# A nanobody against urease subunit gamma

The starting design was a nanobody (VHH) of 123 residues that found no well-defined position on its target, urease subunit gamma from Blochmanniella floridana. All binding verdicts here came from scoring computed structures, and nothing was measured.

Target sequence: MKLLPREIDKLLLFTAALLAERRKKRGLKLNYPEAIALISFVVLEGARDGKNVAELMEIGRNVLSKDDVIPGVSEMISNVQIEATFLDGTKLVTIHDPII

Starting design: EVQLLESGGGEVQPGGSLRLSCAASGFTEGFFLESWYRQAPGKQREWVSTIFETGTIYYAESVKGRFTISRDNAKNTLYLQMSSLRAEDTAVYYCAKMYADDDLYLFEAEMYWGQGTLVTVKP

A model of the two together, with the target as the first chain:
């Protein structure tokens, strides 16, 4: 199977997000890359669901709380940026201070 | 076998300074991030500061302007320069490193912890 580099990146992100979600469901605190992956994935899925950038910025801030992550992770993530595909093109979505 | 070893803790008067070191051994190459955490008696472990492989640095608000994190890549050693120490800085300080043995560290990266070094700020 041959995939474009960006298609490979999305599959890797999806896999990382599934692992992060499973660990969170088990009561584990998420580390830095797990938190990034889960937030990014929720945003990408929301874009595929037809949500606009403004909606995704709000959704992205509601994915994880400070209690869901290892201490310090919320302070280390000032923003998450992800390229997402919308009906009118590919756009950059920036989620500011996503873990409150 | 990987190991993190903190040193430099001790007793100091309020307003004093200490420099903590964390020597890493057994790691084959780079890191994603390295951090300092601390745990005061009867309290939960608290994040202090992090340095990323890229050189980006973050501090907890309670230590910003008083503590400086740094790294000597040649010695594979993490430092925490602490100044203007206060009684509330009394804790066991731990270094931590996010690392994986192979190129797949996003999925298999683990946080490795040292044994800790005690810092006591006496009245």
């Amino acid at each position: 199977m041959k995939l474009l580099p960006r298609e490979i990146d999305k599959l890797l992100l999806f896999t990382a997000a599934l692992l992060a979600e499973r660990r969170k469901k088990r009561g584990l605190k998420l580390n830095y890359p797990e938190a990034i992956a889960l937030i990014s994935f929720v945003v990408l899925e929301g874009a595929r669901d037809g949500k606009n950038v403004a909606e995704l910025m709000e959704i992205g801030r509601n994915v994880l709380s400070k209690d869901d992550v290892i201490p310090g992770v919320s302070e280390m993530i000032s923003n998450v940026q992800i390229e997402a595909t919308f009906l009118d093109g590919t756009k950059l979505v920036t989620i500011h201070d996503p873990i409150i | 076998e990987v190991q993190l070893l903190e040193s430099g803790g001790g007793e100091v008067q309020p307003g004093g300074s200490l420099r903590l070191s964390c020597a890493a051994s057994g790691f084959t190459e780079g890191f994603f991030l390295e951090s300092w955490y601390r745990q005061a008696p009867g309290k939960q472990r608290e994040w202090v500061s992090t340095i990323f492989e890229t050189g980006t640095i973050y501090y907890a608000e309670s230590v910003k302007g008083r503590f400086t994190i740094s790294r000597d890549n040649a010695k594979n050693t993490l430092y925490l320069q602490m100044s203007s120490l206060r009684a509330e800085d009394t804790a066991v300080y731990y270094c931590a490193k996010m690392y994986a043995d192979d190129d797949l560290y996003l999925f298999e990266a683990e946080m490795y912890w040292g044994q800790g070094t005690l810092v006591t700020v006496k009245p």

Residues are numbered sequentially along each chain, not by an antibody scheme. Each variant was made from the running best and compared with it.

## The CDR2 and CDR3 loops

The first variant carried I57T and Y58K in CDR2. Without a reliable pose, the binder's Ile57 and Tyr58 had no assignable partners. Predicted affinity probably fell, and the starting design was kept. The variant's placement was also uncertain, so no contact could explain the result.

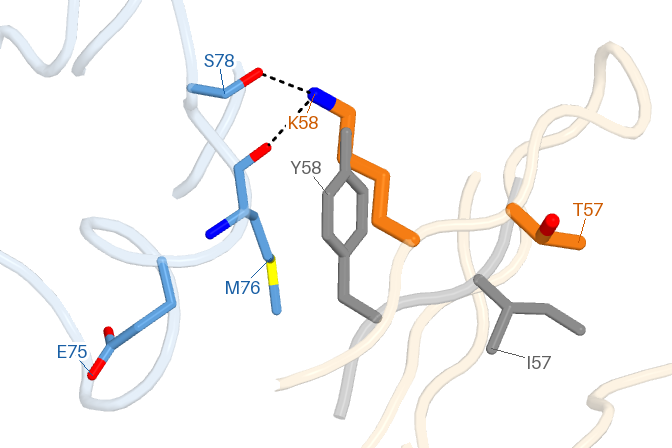
Y58K and I57T near target Glu75, Met76 and Ser78, with old side chains in gray, new ones in orange and target residues in blue. Each close-up shows one of several predicted models, with close polar atoms joined by dashes; the discussion ignores those that don't recur across predictions.

E108F replaced Glu108 of CDR3, whose surroundings were likewise undefined. The modelled interaction got stronger, and this variant became the running best. The nanobody now had a definable pose, although its Phe108 made no consistent contact with the target. Exchanging a charge for a ring may have made the loop easier to bring against a nonpolar surface, but the contacts did not establish this.

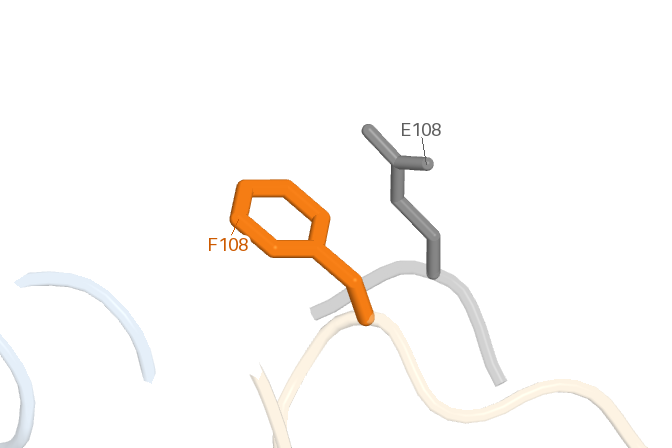
E108F, with no target residue near enough to be drawn.

## CDR2 and the surface around target Met76

Y58K was next combined with M111E in CDR3. The binder's Tyr58 had rested against target Met76 and hydrogen-bonded to its backbone, while Met111 had no regular partner. Predicted affinity was essentially unchanged, and the pair was set aside.

The new Lys58 still lay against target Met76 and formed hydrogen bonds to Ser78 and the backbones of Glu75 and Met76. The binder's Glu111 met target Asn31 and Ile70, and other CDR3 residues reached target Asp9, Leu13 and Asn31, while binder Phe32 left target Tyr32. The added hydrogen bonds may only have repaid the cost of drawing polar groups out of water.

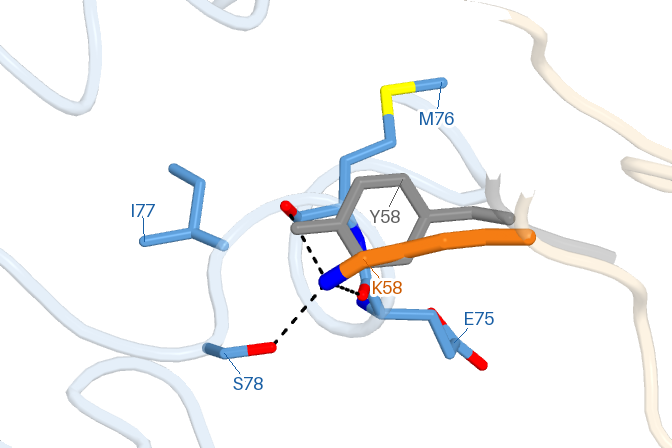
Y58K beside target Glu75, Met76, Ile77 and Ser78.

F52V shortened the binder's Phe52, whose ring had lain against target Tyr32 and Met76. Predicted binding was far weaker, and the substitution was dropped. The nanobody could no longer be placed with confidence. Valine is also hydrophobic, so the likely deficit was the reach and flat face needed to engage both target side chains.

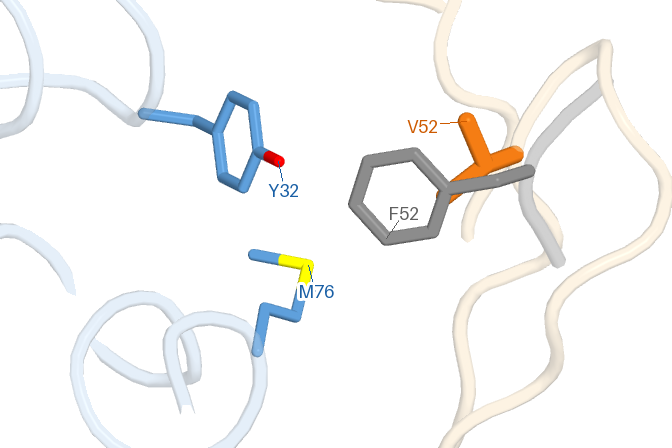
F52V with target Tyr32 and Met76.

Another variant joined Y58K to L106P in CDR3. The binder's Tyr58 had engaged target Met76, and its Leu106 had leaned on target Pro33. The variant scored about level with the running best and was not adopted. Lys58 hydrogen-bonded to target Ser78, and Pro106 only grazed target Ala16 and Pro33. The binder's Tyr105 took up the packing against Pro33, perhaps offsetting contacts lost elsewhere with target Tyr32, Pro71 and Met76.

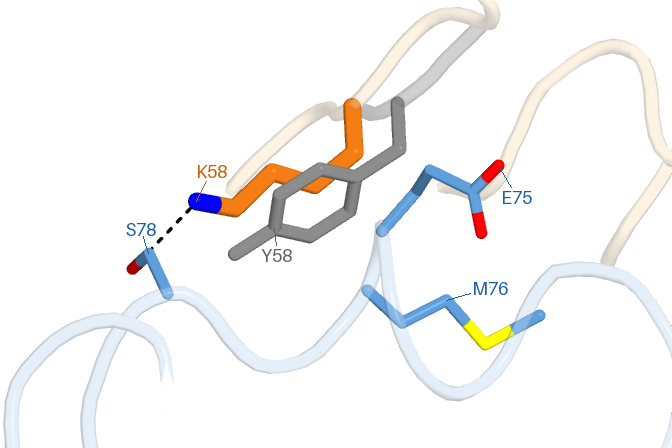
Y58K alongside target Glu75, Met76 and Ser78.

Y58K was then accompanied by G30S in CDR1 and T54D in CDR2. Of the replaced residues, only Tyr58 had held a steady contact, again with target Met76. Predicted affinity rose, and all three substitutions were carried forward.

The binder's Lys58 hydrogen-bonded to target Ser78, its Ser30 and Asp54 found no lasting partners, and its Trp47 parted from target Pro71. Because Y58K had brought no gain in earlier combinations, the other substitutions may have contributed through loop shape or overall charge. None was tested alone, however.

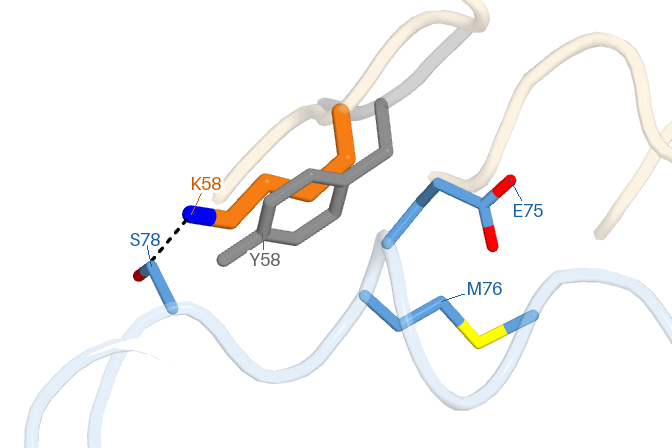
Y58K and the target's Glu75, Met76 and Ser78.

## CDR1, CDR3 and the target helices

L33I in CDR1 came with A100F and L104I in CDR3. The binder's Leu33 had touched target Tyr32, whereas its Ala100 and Leu104 had no persistent contacts. The modelled interaction got slightly weaker, so the running best stood. Ile33 retained target Tyr32, Phe100 reached target Pro33, and Ile104 stayed unengaged. Binder Leu106 gained target Arg23 and Glu34, but binder Phe107 lost target Ala16. CDR3 seemed to have shifted, acquiring contacts at the expense of an existing one.

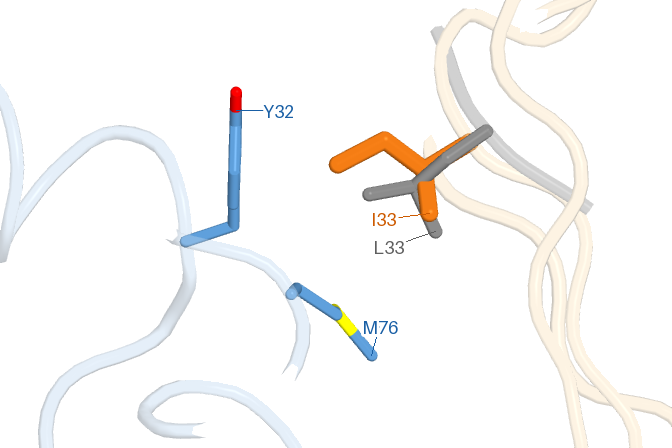
L33I near target Tyr32 and Met76.

F32L in CDR1 and Y105S in CDR3 removed two aromatic side chains, neither of which had consistently touched the target in the running best. This variant scored slightly above its parent and replaced it. The binder's Leu32 settled against target Pro33, which Ser105 also brushed. Leucine may have fitted the nonpolar proline ring more easily, although the effects of the two substitutions could not be separated.

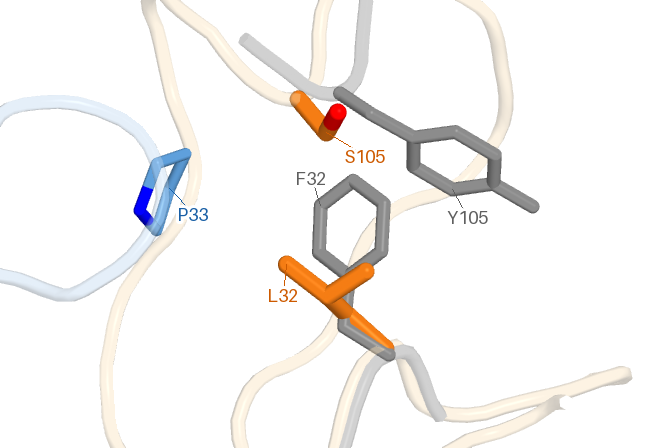
F32L and Y105S around target Pro33.

F107N put a polar amide in place of the binder's Phe107. That ring had covered target Leu12, Thr15, Ala16 and Leu19, while the residue's backbone hydrogen-bonded to target Arg23. Predicted affinity fell, and phenylalanine was retained.

Asn107 hydrogen-bonded to target Arg23 but gave up the packing. The neighbouring binder residue Phe108 moved onto target Ala16, Pro33 and Glu34, and binder Leu32 lost Pro33. Residues three or four apart share one face of a helix, and this largely nonpolar face was probably served poorly by a small amide.

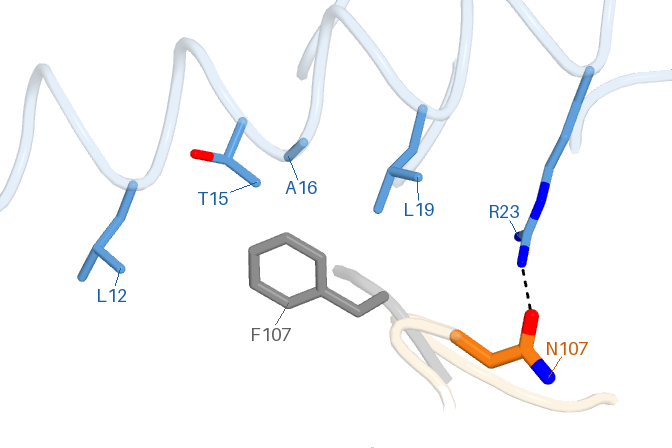
F107N with target Leu12, Thr15, Ala16, Leu19 and Arg23.

## The rim and the patch around target Tyr32

I57T was tried alone, at a CDR2 position where isoleucine had made no regular contact. Predicted binding stayed much the same, and the substitution was not kept. Threonine found no partner either, which suggested that this side chain lay outside the working interface.

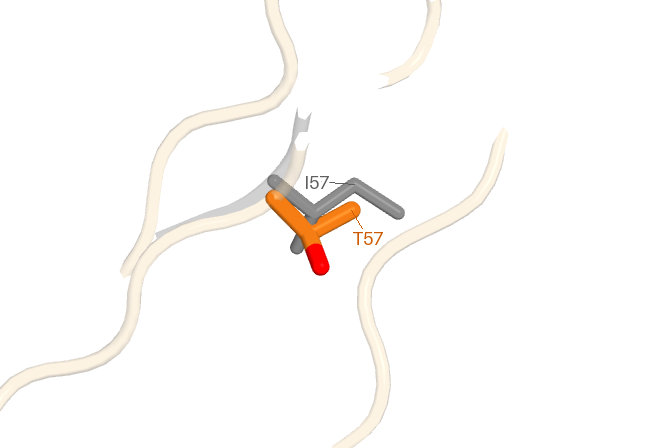
I57T, with no target residue within drawing distance.

D102E and L106F changed CDR3 together. The binder's Asp102 had been unengaged, and its Leu106 had rested on target Ala16 and Pro33. The pair was expected to enhance affinity slightly and entered the running best.

Glu102 remained without a partner, while Phe106 spread over target Tyr32, Pro33 and Ile36. Binder Leu32 gained target Tyr32, binder Trp47 regained target Pro71, and binder Phe107 exchanged target Thr15 for Leu13. The small benefit could have come from these adjustments as readily as from the new ring.

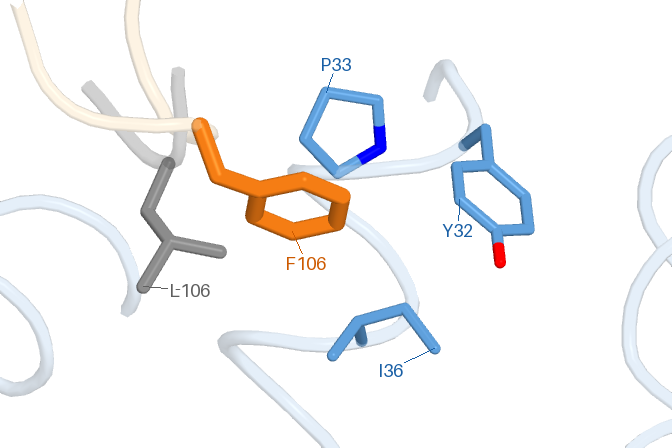
L106F beside target Tyr32, Pro33 and Ile36, with the old binder laid onto the new pose.

F52W and K58H were made together in CDR2. The binder's Phe52 had bridged target Tyr32 and Met76, while its Lys58 by then only skimmed target Glu75, Met76 and Ser78. Predicted affinity fell sharply, and both were discarded.

Trp52 kept target Met76 but not Tyr32, which also lost its contact with binder Leu33. His58 just reached target Glu75. The histidine may have shared the blame, but together with F52V the result suggested a site sized for phenylalanine, where neither a smaller nor a larger side chain preserved the bridge.

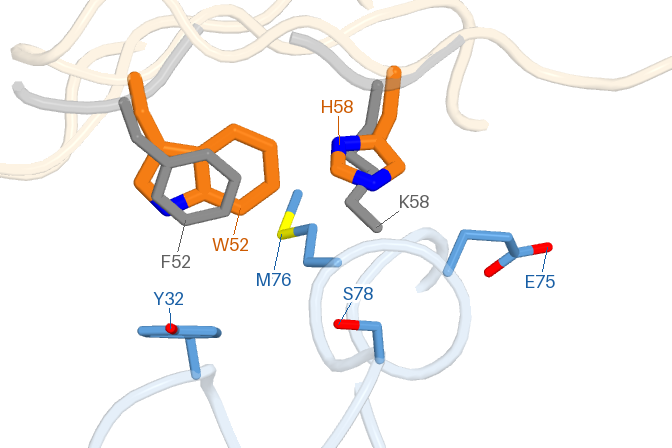
F52W and K58H with target Tyr32, Glu75, Met76 and Ser78.

A triple variant combined T50I, F106I and F107V. In CDR2, Thr50 had touched target Met76. In CDR3, Phe106 had covered target Tyr32, Pro33 and Ile36, and Phe107 had lain against target Leu13, Ala16, Pro33 and Ala37. The variant scored far below the running best and was abandoned. No dependable pose remained. Loss of the rings, crowding near target Met76, or both could have been responsible.

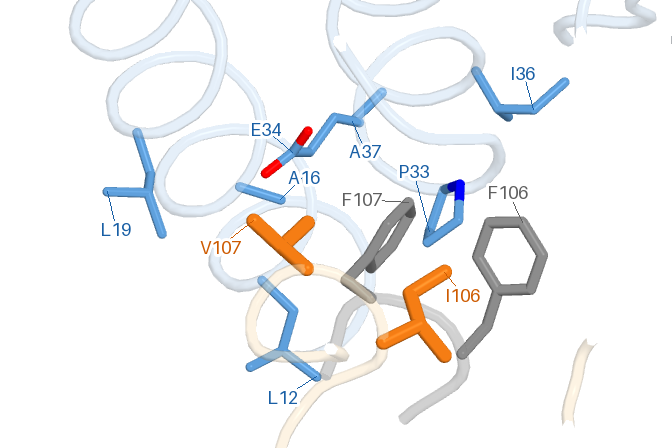
F107V and F106I among target Leu12, Ala16, Leu19, Pro33, Ile36 and Ala37.

E53D shortened Glu53 of CDR2, which had no stable contact with the target. Predicted binding was probably weaker, and glutamate stayed. Asp53 was equally unengaged. Binder Lys58 gained packing and a backbone hydrogen bond at target Met76, and binder Phe108 reached target Thr15, while binder Leu32 lost target Tyr32. These mixed changes offered no clear explanation.

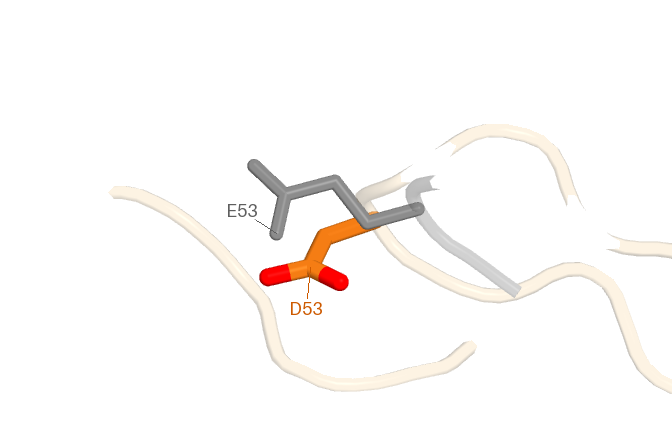
E53D, with no target residue close enough to show.

## CDR3 and its neighbours at the helical face

F106P replaced the binder ring that had covered target Tyr32, Pro33 and Ile36. The modelled interaction got slightly stronger, and proline was carried forward. Pro106 made only glancing contact with target Pro33, while binder Phe108 gained target Thr15.

Extensive packing at this position was evidently dispensable. Proline restricts the backbone and may have helped present the adjacent rings. Any such benefit seemed small or dependent on context, since L106P with Y58K had earlier made little difference.

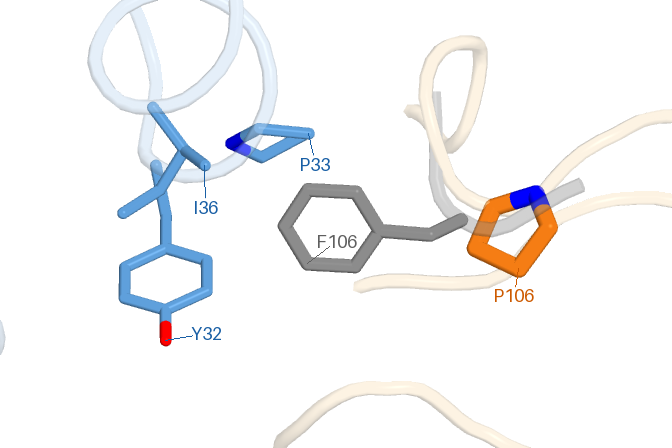
F106P near target Tyr32, Pro33 and Ile36.

L104I altered the branching of the binder's Leu104, a residue with no steady partner. Predicted affinity hardly moved, and leucine was kept. Ile104 also stayed unengaged. Binder Lys58 gained a hydrogen bond to the backbone of target Met76, and binder Phe107 and Phe108 reached target Leu12 and Leu19, respectively. These additions were apparently too marginal to matter.

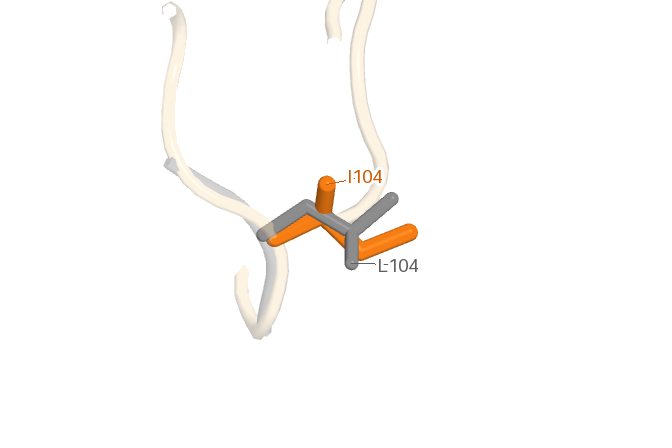
L104I, with no target residue near enough to appear.

F108W enlarged the binder's Phe108, which by then sat on target Thr15 and Ala16. The substitution was expected to reduce affinity and was rejected. Trp108 lay against target Leu19 instead, and binder Phe107 traded target Leu13 for Pro33. Farther away, binder Leu32 and Thr50 lost target Tyr32 and Met76, respectively. The bulkier indole probably could not occupy the same spot and displaced its surroundings.

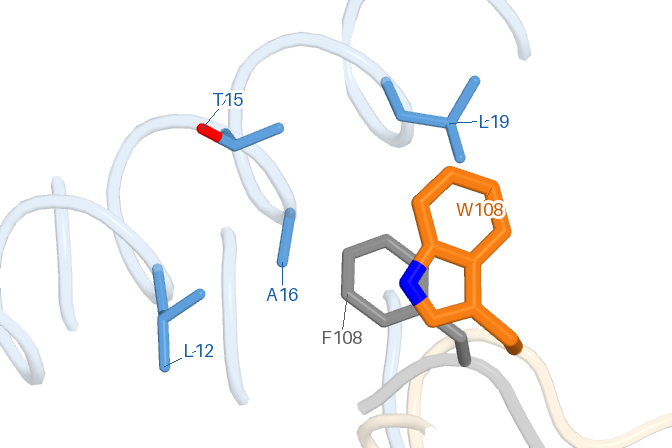
F108W along target Leu12, Thr15, Ala16 and Leu19.

E29F in CDR1 was paired with M111E in CDR3. The binder's Glu29 had lacked a regular contact, and its Met111 had lightly touched target Ile70. Predicted binding was weaker, leaving the running best in place.

Phe29 found no partner, and Glu111 only grazed the same isoleucine. Other CDR3 residues gained target Leu12, Ala16 and Pro33, but binder Phe107 lost target Leu13 and Ala37, and binder Leu32 lost target Tyr32. That disturbed packing was a plausible cause, though it could not be assigned to either substitution.

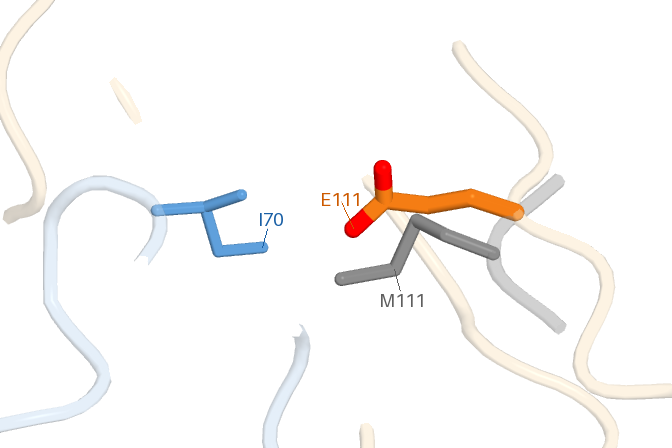
M111E beside target Ile70.

F107V was tested alone, where the binder's Phe107 had contacted target Leu13, Ala16 and Ala37. The variant scored below the running best and was not taken up. Val107 lay against target Ala16, Pro33 and Glu34, with its backbone hydrogen-bonded to target Arg23. Binder Phe108 slid from target Thr15 to Leu19, and binder Leu32 and Thr50 lost target Tyr32 and Met76. As both valine and asparagine lowered predicted affinity, this position appeared to need the ring's breadth as well as its nonpolar character.

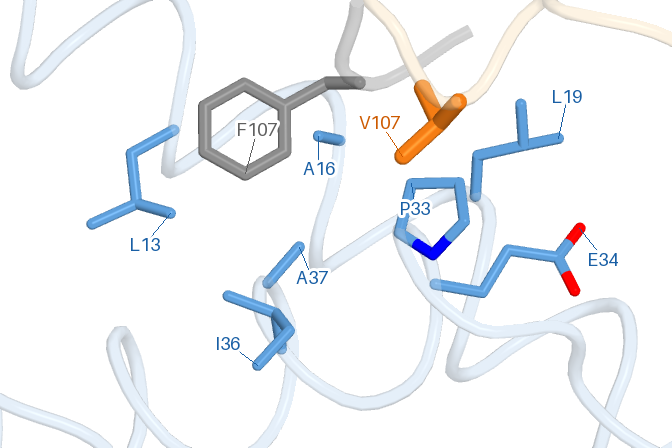
F107V among target Leu13, Ala16, Leu19, Pro33, Glu34 and Ala37.

## The interface as a whole

The best design overall was the variant that introduced F106P. Relative to the start, it carried G30S, F32L, T54D, Y58K, D102E, Y105S, L106P and E108F. Its predicted binding was far stronger than that of the starting design, and its interface was modelled with moderate confidence.

Final design: EVQLLESGGGEVQPGGSLRLSCAASGFTESFLLESWYRQAPGKQREWVSTIFEDGTIKYAESVKGRFTISRDNAKNTLYLQMSSLRAEDTAVYYCAKMYADEDLSPFFAEMYWGQGTLVTVKP

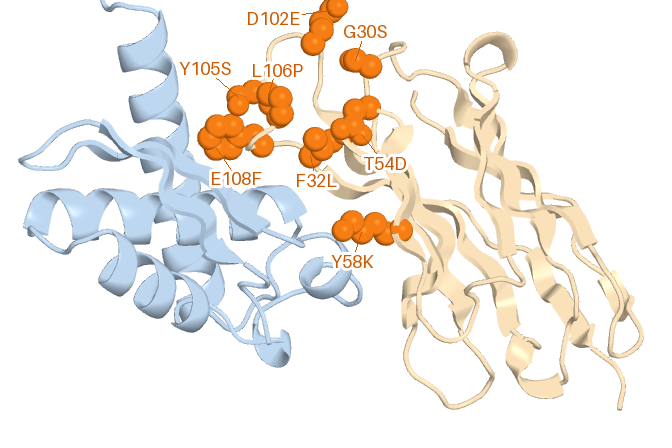
The whole final complex, with the target in pale blue, the binder in pale orange and the side chains that differ from the start as orange spheres.

The predictions favored a mostly nonpolar interface built around three binder phenylalanines. Phe52 bridged target Tyr32 and Met76, Phe107 lay against target Leu13, Ala16 and Ala37, and Phe108 covered target Thr15 and Ala16. Every variant that replaced one of them lost predicted affinity.

Around them, the binder's Leu32 and Leu33 supplied aliphatic packing against target Tyr32, with Leu32 also reaching target Pro33. Binder Thr50 and Lys58 flanked target Met76, and the lysine hydrogen-bonded to target Ser78. Three further binder residues were never varied, so their preferences remained unknown. Met98 touched target Asn31 and Pro33, framework Tyr37 met target Pro71 and hydrogen-bonded to its backbone, and framework Trp47 rested on target Gly72, Glu75 and Met76.

For a binder in this pose, the predictions favored phenylalanine at 52, 107 and 108, leucines at 32 and 33, and, by a slight margin, proline at 106. They argued against shrinking the rings at 52 or 107, making 107 polar, or enlarging 108, and probably 52, to tryptophan. Extra hydrogen bonds and contacts at the rim gave no dependable gain in predicted affinity, particularly when the central packing was disturbed.